# Mutating a helical minibinder against a cyanobacterial DUF2778 protein

The starting design was a 67-residue minibinder that sat with its third and fourth helices against a DUF2778 domain-containing protein from Cyanobacteriota.

Target sequence: MPLTASSDLIYGSLKLVYRDGQYIDYIATSGCQQWQQPGDEWARGKGPIPAGFDYRIPTTPYWLPTRGIEGFFFHITPDPVSSLGDTRSELGIHFDANAPGSAGCIVLKNFSGWQRFCDRMEAIAKSGIKSIPLSVNYH

Starting binder sequence: SFSPEEKREFLEELARGAKNPEARDFILEFAREDPSLRAFLLIVRRFPELQKPVQRFFNRQVDAALQ

Binder helix 3 laid L37 and L41 on a largely hydrophobic surface around target F72, W114 and C118. Helix 4 gathered Q51, V54, Q55 and N59 around target W63. Binder K7, in helix 1, formed a salt bridge with target E122, and binder R38 formed another with target D119. All structures and outcomes here were computed by a structure prediction model, not measured in an assay.

## Helix 3 and its surroundings

The first design, S36K/L42S/Q61F, was a far poorer predicted binder than the start. Binder S36, in the loop before helix 3, had grazed target D119 and E122, and L42 had lightly met target F111 and Q115. Q61 in helix 4 had no stable partner. The model could not place the variant with confidence, so neither new contacts nor a responsible mutation could be identified.

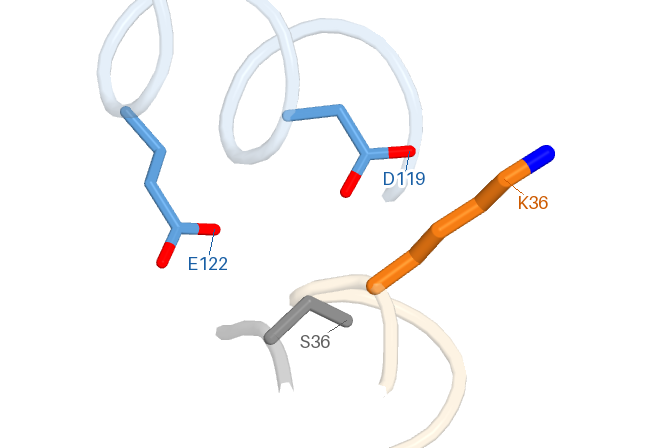
S36K is laid onto the earlier pose near target D119 and E122, with the old side chain gray, the new one orange and target residues blue. Only one of the repeated predictions is pictured each time, with dashes for its possible hydrogen bonds; the text counts only contacts that most of the models share.

L37M, in helix 3, was predicted to improve binding and became the current lead. Methionine kept leucine's packing against target P61, F72, C118 and E122 and also reached D119, to which its backbone hydrogen bond shifted from E122. Binder L41 picked up target F111, although S1, P4 and F40 lost contacts. The flexible, unbranched side chain may have followed this surface more closely.

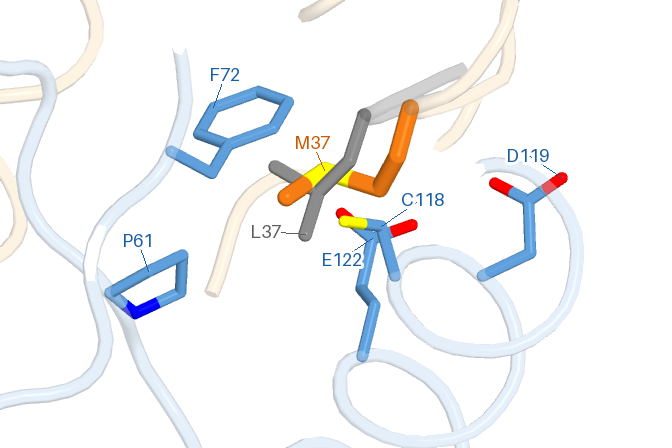
L37M is shown with target P61, F72, C118, D119 and E122.

## Helix 1 and the charged edge

Adding E12R gave a large predicted gain, and the mutation was carried forward. Neither residue at this helix 1 position held a steady contact with the target. The only addition was packing of binder R38 against target D119, so the contacts did not explain a gain this large. A more positive binder might suit the acidic D119/E122 patch, or arginine might support the binder's own fold.

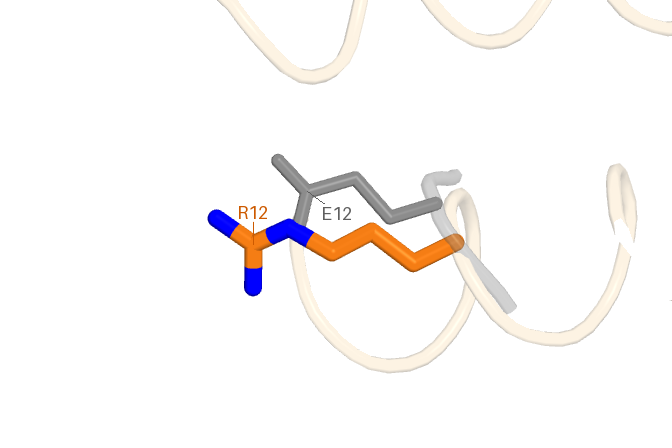
E12R is shown with no target residue close enough to be drawn.

K7D made the binder much less likely to bind, by the model. Lysine had paired with target E122 while lying near the like charge of target K126. Aspartate reversed this, bridging to K126 and facing E122, and binder L41 and N59 lost packing on target F111 and W63, respectively. The new bridge apparently could not replace the old one.

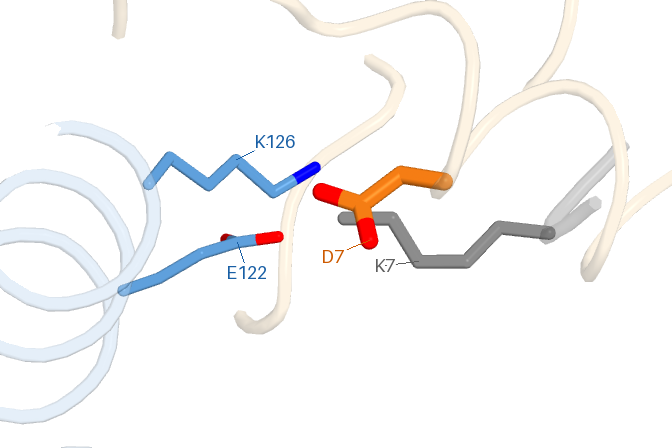
K7D is shown with target E122 and K126.

With K7R, predicted binding was also sharply reduced. Arginine retained both the bridge to target E122 and the proximity to K126, so the contacts gave no explanation. Positive charge alone was evidently insufficient, and lysine's smaller head group may have mattered. The current lead kept K7.

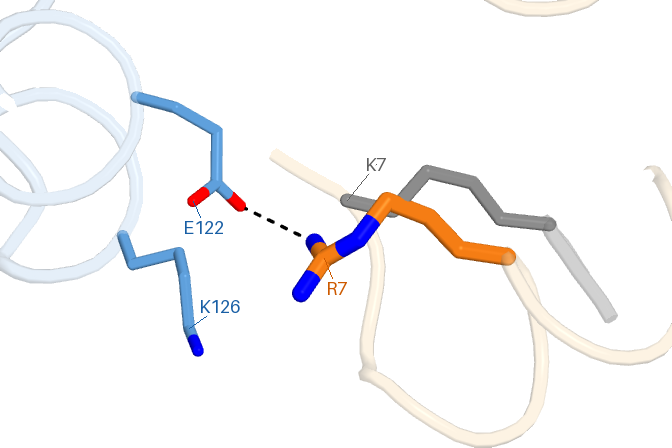
K7R is shown with target E122 and K126.

## The aromatic center

P4E/L41I/F58W was a better predicted binder and became the current lead, on top of E12R/L37M. In helix 1, E4 made a salt bridge with target K126, which proline had only brushed. In helix 3, I41 gave up target W63 and gained C118, keeping F72, F111, W114 and Q115. In helix 4, W58 stayed against target F72, added Y62 and hydrogen-bonded to the backbone of P61, something tryptophan's ring NH allows and phenylalanine's ring does not. Each change was plausibly useful, but none was tested alone.

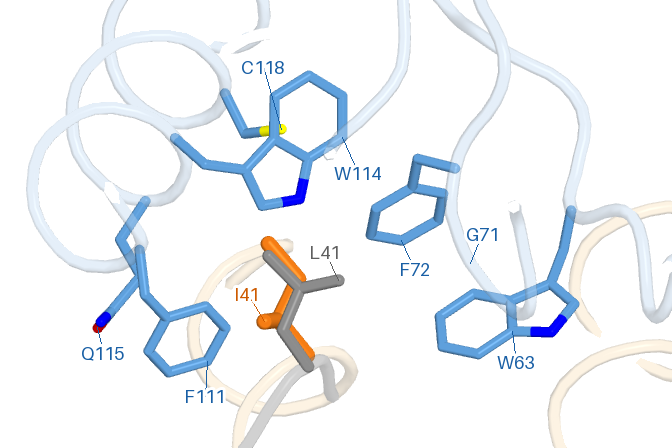
L41I is shown with target W63, G71, F72, F111, W114, Q115 and C118.

Q51W, in helix 4, was predicted to impair binding. Glutamine had hydrogen-bonded to target W63 while resting against W63, P65 and E70. Tryptophan kept that packing and added target L64, but the hydrogen bond disappeared, as did the contact of binder I41 with target W114. The polar bond seemed more valuable than the extra surface.

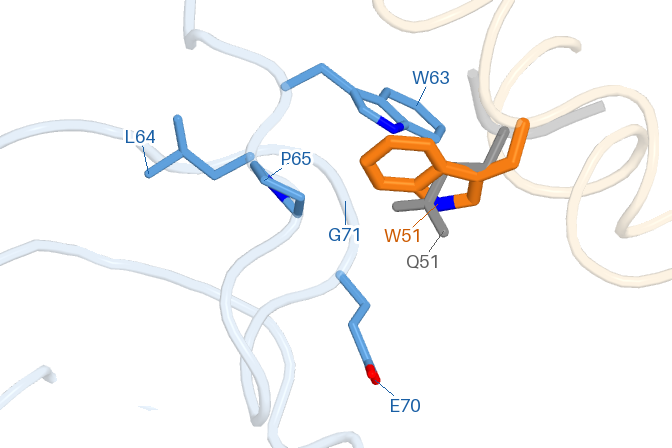
Q51W is shown with target W63, L64, P65, E70 and G71.

## The chain ends and the rim

L66Y left predicted binding essentially unchanged. At the end of helix 4, leucine had only skimmed target Y62, and tyrosine did no more against T60 and Y62. The position was probably too peripheral for the ring to matter, and L66 stayed.

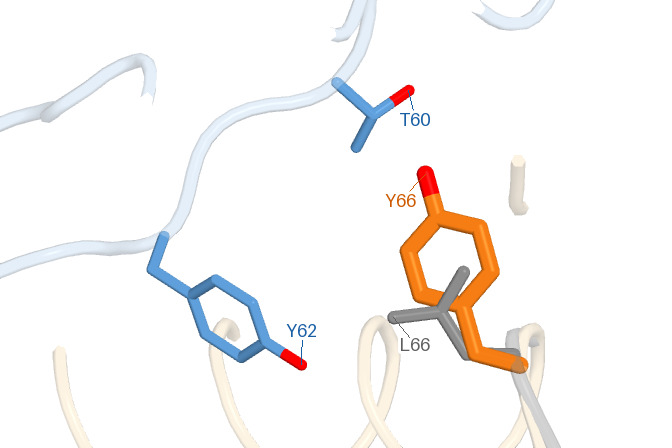
L66Y is shown with target T60 and Y62.

S1T was about as likely to bind as the current lead, by the model, and was not kept. The binder's N-terminal serine had made glancing contact with target T60, A125 and K126. Threonine settled against A125, but one small contact at a presumably mobile terminus seemed to add little.

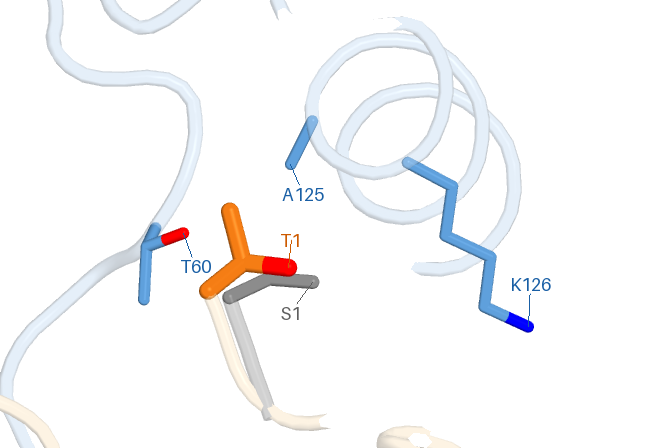
S1T is shown with target T60, A125 and K126.

R38E, in helix 3, brought a predicted loss. Arginine had lain against target Q115 and D119 and formed a salt bridge with the latter. Glutamate still touched Q115 but put a negative charge beside D119, and binder M37, I41 and L42 each lost an interaction. Repulsion in place of attraction probably loosened this stretch of helix.

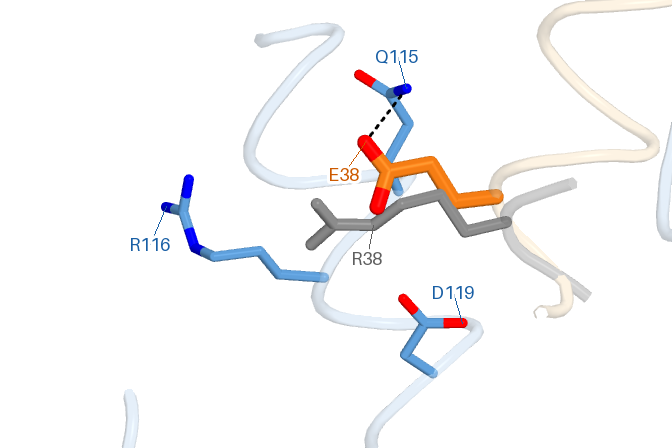
R38E is shown with target Q115, R116 and D119.

Q55W made no appreciable difference to predicted binding. At this helix 4 position, glutamine and tryptophan both rested on target W63 and P65. The larger ring found no new partner, and Q55 was retained.

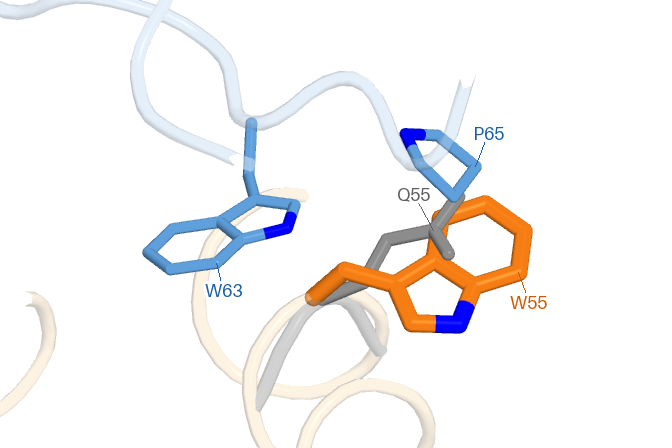
Q55W is shown with target W63 and P65.

Predicted binding was likewise unchanged by L66F. Phenylalanine lay against target K130, where leucine had made only faint contact with Y62. As with tyrosine, an aromatic side chain at this helix end offered no evident benefit, and the current lead stood.

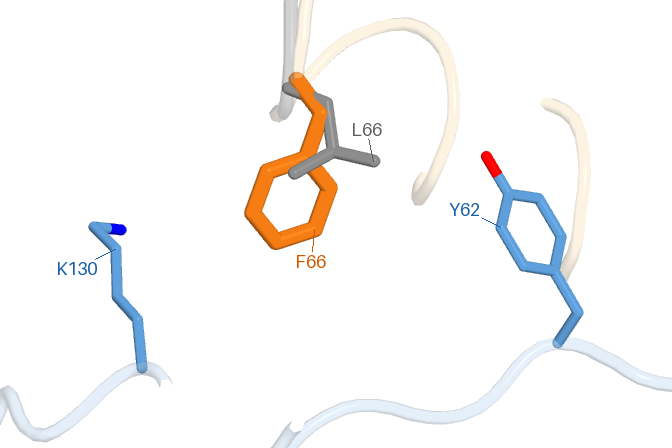
L66F is shown with target Y62 and K130.

## The contact faces of helices 3 and 4

M37F was predicted to impair binding severely. Phenylalanine met the same target residues as methionine, P61, F72, C118 and E122, and kept the backbone hydrogen bond to E122. Nearby, binder L42 lost target Q115, but the contacts hardly accounted for the size of the drop. Since leucine had also done worse than methionine, the site may favor a flexible chain over a branched or rigid one.

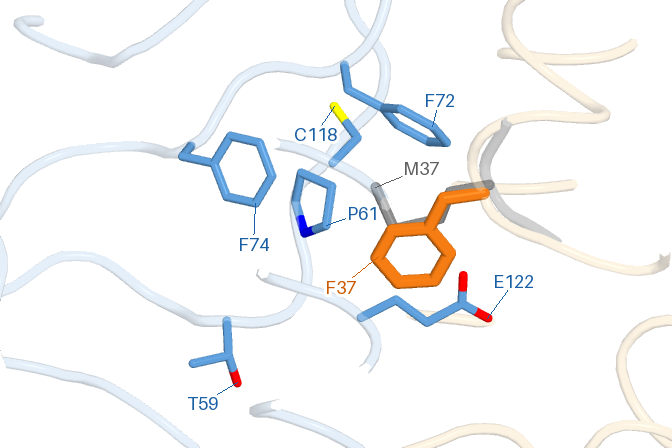
M37F is shown with target T59, P61, F72, F74, C118 and E122.

V44I/V54R/L66E produced a large predicted loss. Binder V44 in helix 3 and V54 in helix 4 had both pressed against target W63, while L66 scarcely reached Y62. No reliable bound arrangement emerged for the variant. A long, charged arginine crowded against W63 was a plausible cause, but the three mutations were not separated.

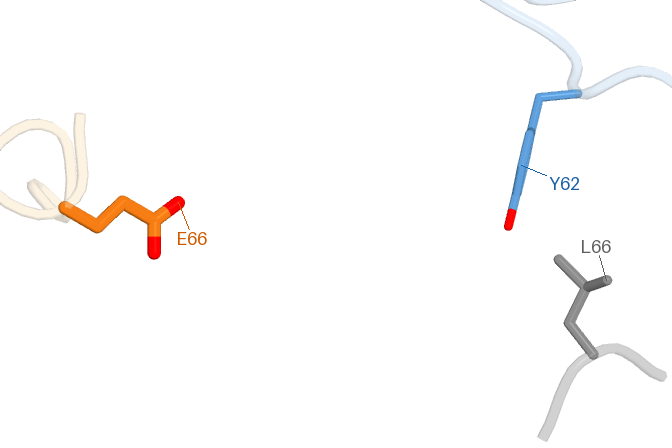
L66E is laid onto the earlier pose beside target Y62.

K7I/I41F/R45K was a much poorer predicted binder than the current lead. I7 could not form the salt bridge to target E122. F41 touched only target F111, whereas isoleucine had also reached F72, W114, Q115 and C118. K45 lost arginine's packing on target F111, and binder M37 and R38 shed contacts as well. Helix 3 may have been displaced, though no single mutation could be blamed.

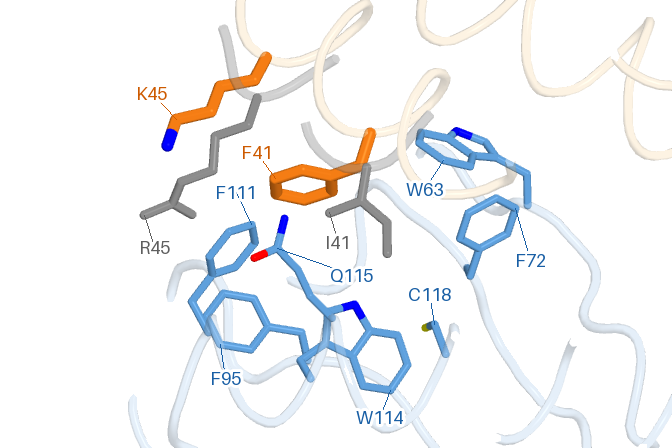
I41F and R45K are shown with target W63, F72, F95, F111, W114, Q115 and C118.

F40L, in helix 3, was neutral for predicted binding and was not carried forward. Leucine lay against target F72 as phenylalanine had, although binder L42 lost target Q115. A hydrophobic side chain without a ring appeared sufficient here.

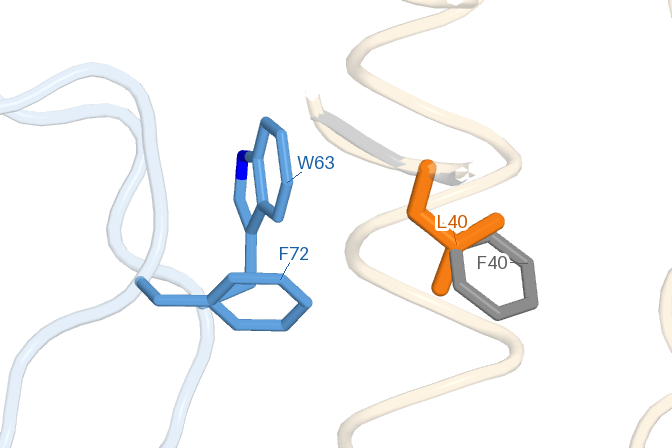
F40L is shown with target W63 and F72.

N59D, in helix 4, greatly reduced predicted binding. Asparagine had packed against target Y62 and W63 and hydrogen-bonded to the W63 backbone. Aspartate kept a backbone bond but lost the packing, and binder R38 and F40 lost packing on target D119 and F72, respectively. Because the two side chains are similar in size, the cost of holding a charge against this aromatic strand was a likely explanation.

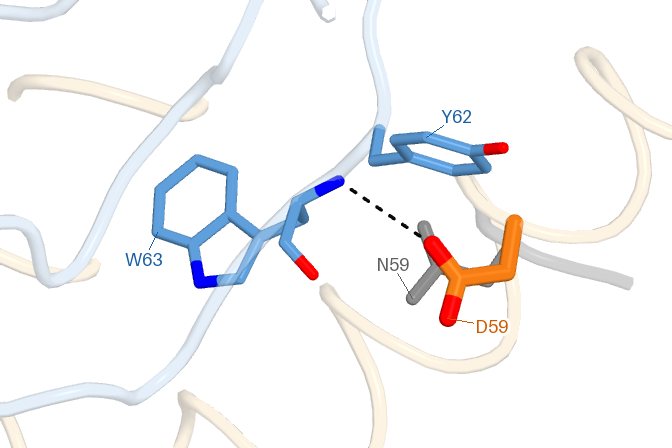
N59D is shown with target Y62 and W63.

## The whole interface

The best design overall was P4E/E12R/L37M/L41I/F58W, a far better predicted binder than the start, with a confidently modelled interface.

Final binder sequence: SFSEEEKREFLRELARGAKNPEARDFILEFAREDPSMRAFILIVRRFPELQKPVQRFWNRQVDAALQ

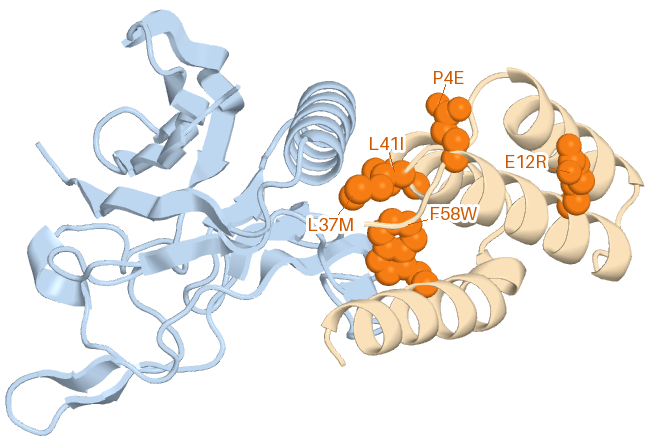
The final complex is shown with the target pale blue, the binder pale orange and the side chains of P4E, E12R, L37M, L41I and F58W as orange spheres.

The predictions favored a closely fitted hydrophobic face on helix 3, covering target F72, F111, W114 and C118. Methionine was best at binder position 37, an aliphatic residue served at 41, and either phenylalanine or leucine worked at 40. Around target Y62 and W63, the favored binder combined small hydrophobic V44 and V54 with neutral, hydrogen-bonding Q51 and N59. W58, I41 and the E4 bridge to target K126 were supported only as a set.

At the acidic edge, the predictions favored lysine specifically at binder position 7, opposite target E122, and arginine at 38, opposite target D119. They also favored arginine at 12, away from direct contact. Larger side chains at binder positions 1, 55 and 66 brought no predicted benefit. The changes to avoid, by the model, were acidic residues at 7, 38 or 59, arginine at 7, and bulky aromatic rings at 37 or 51.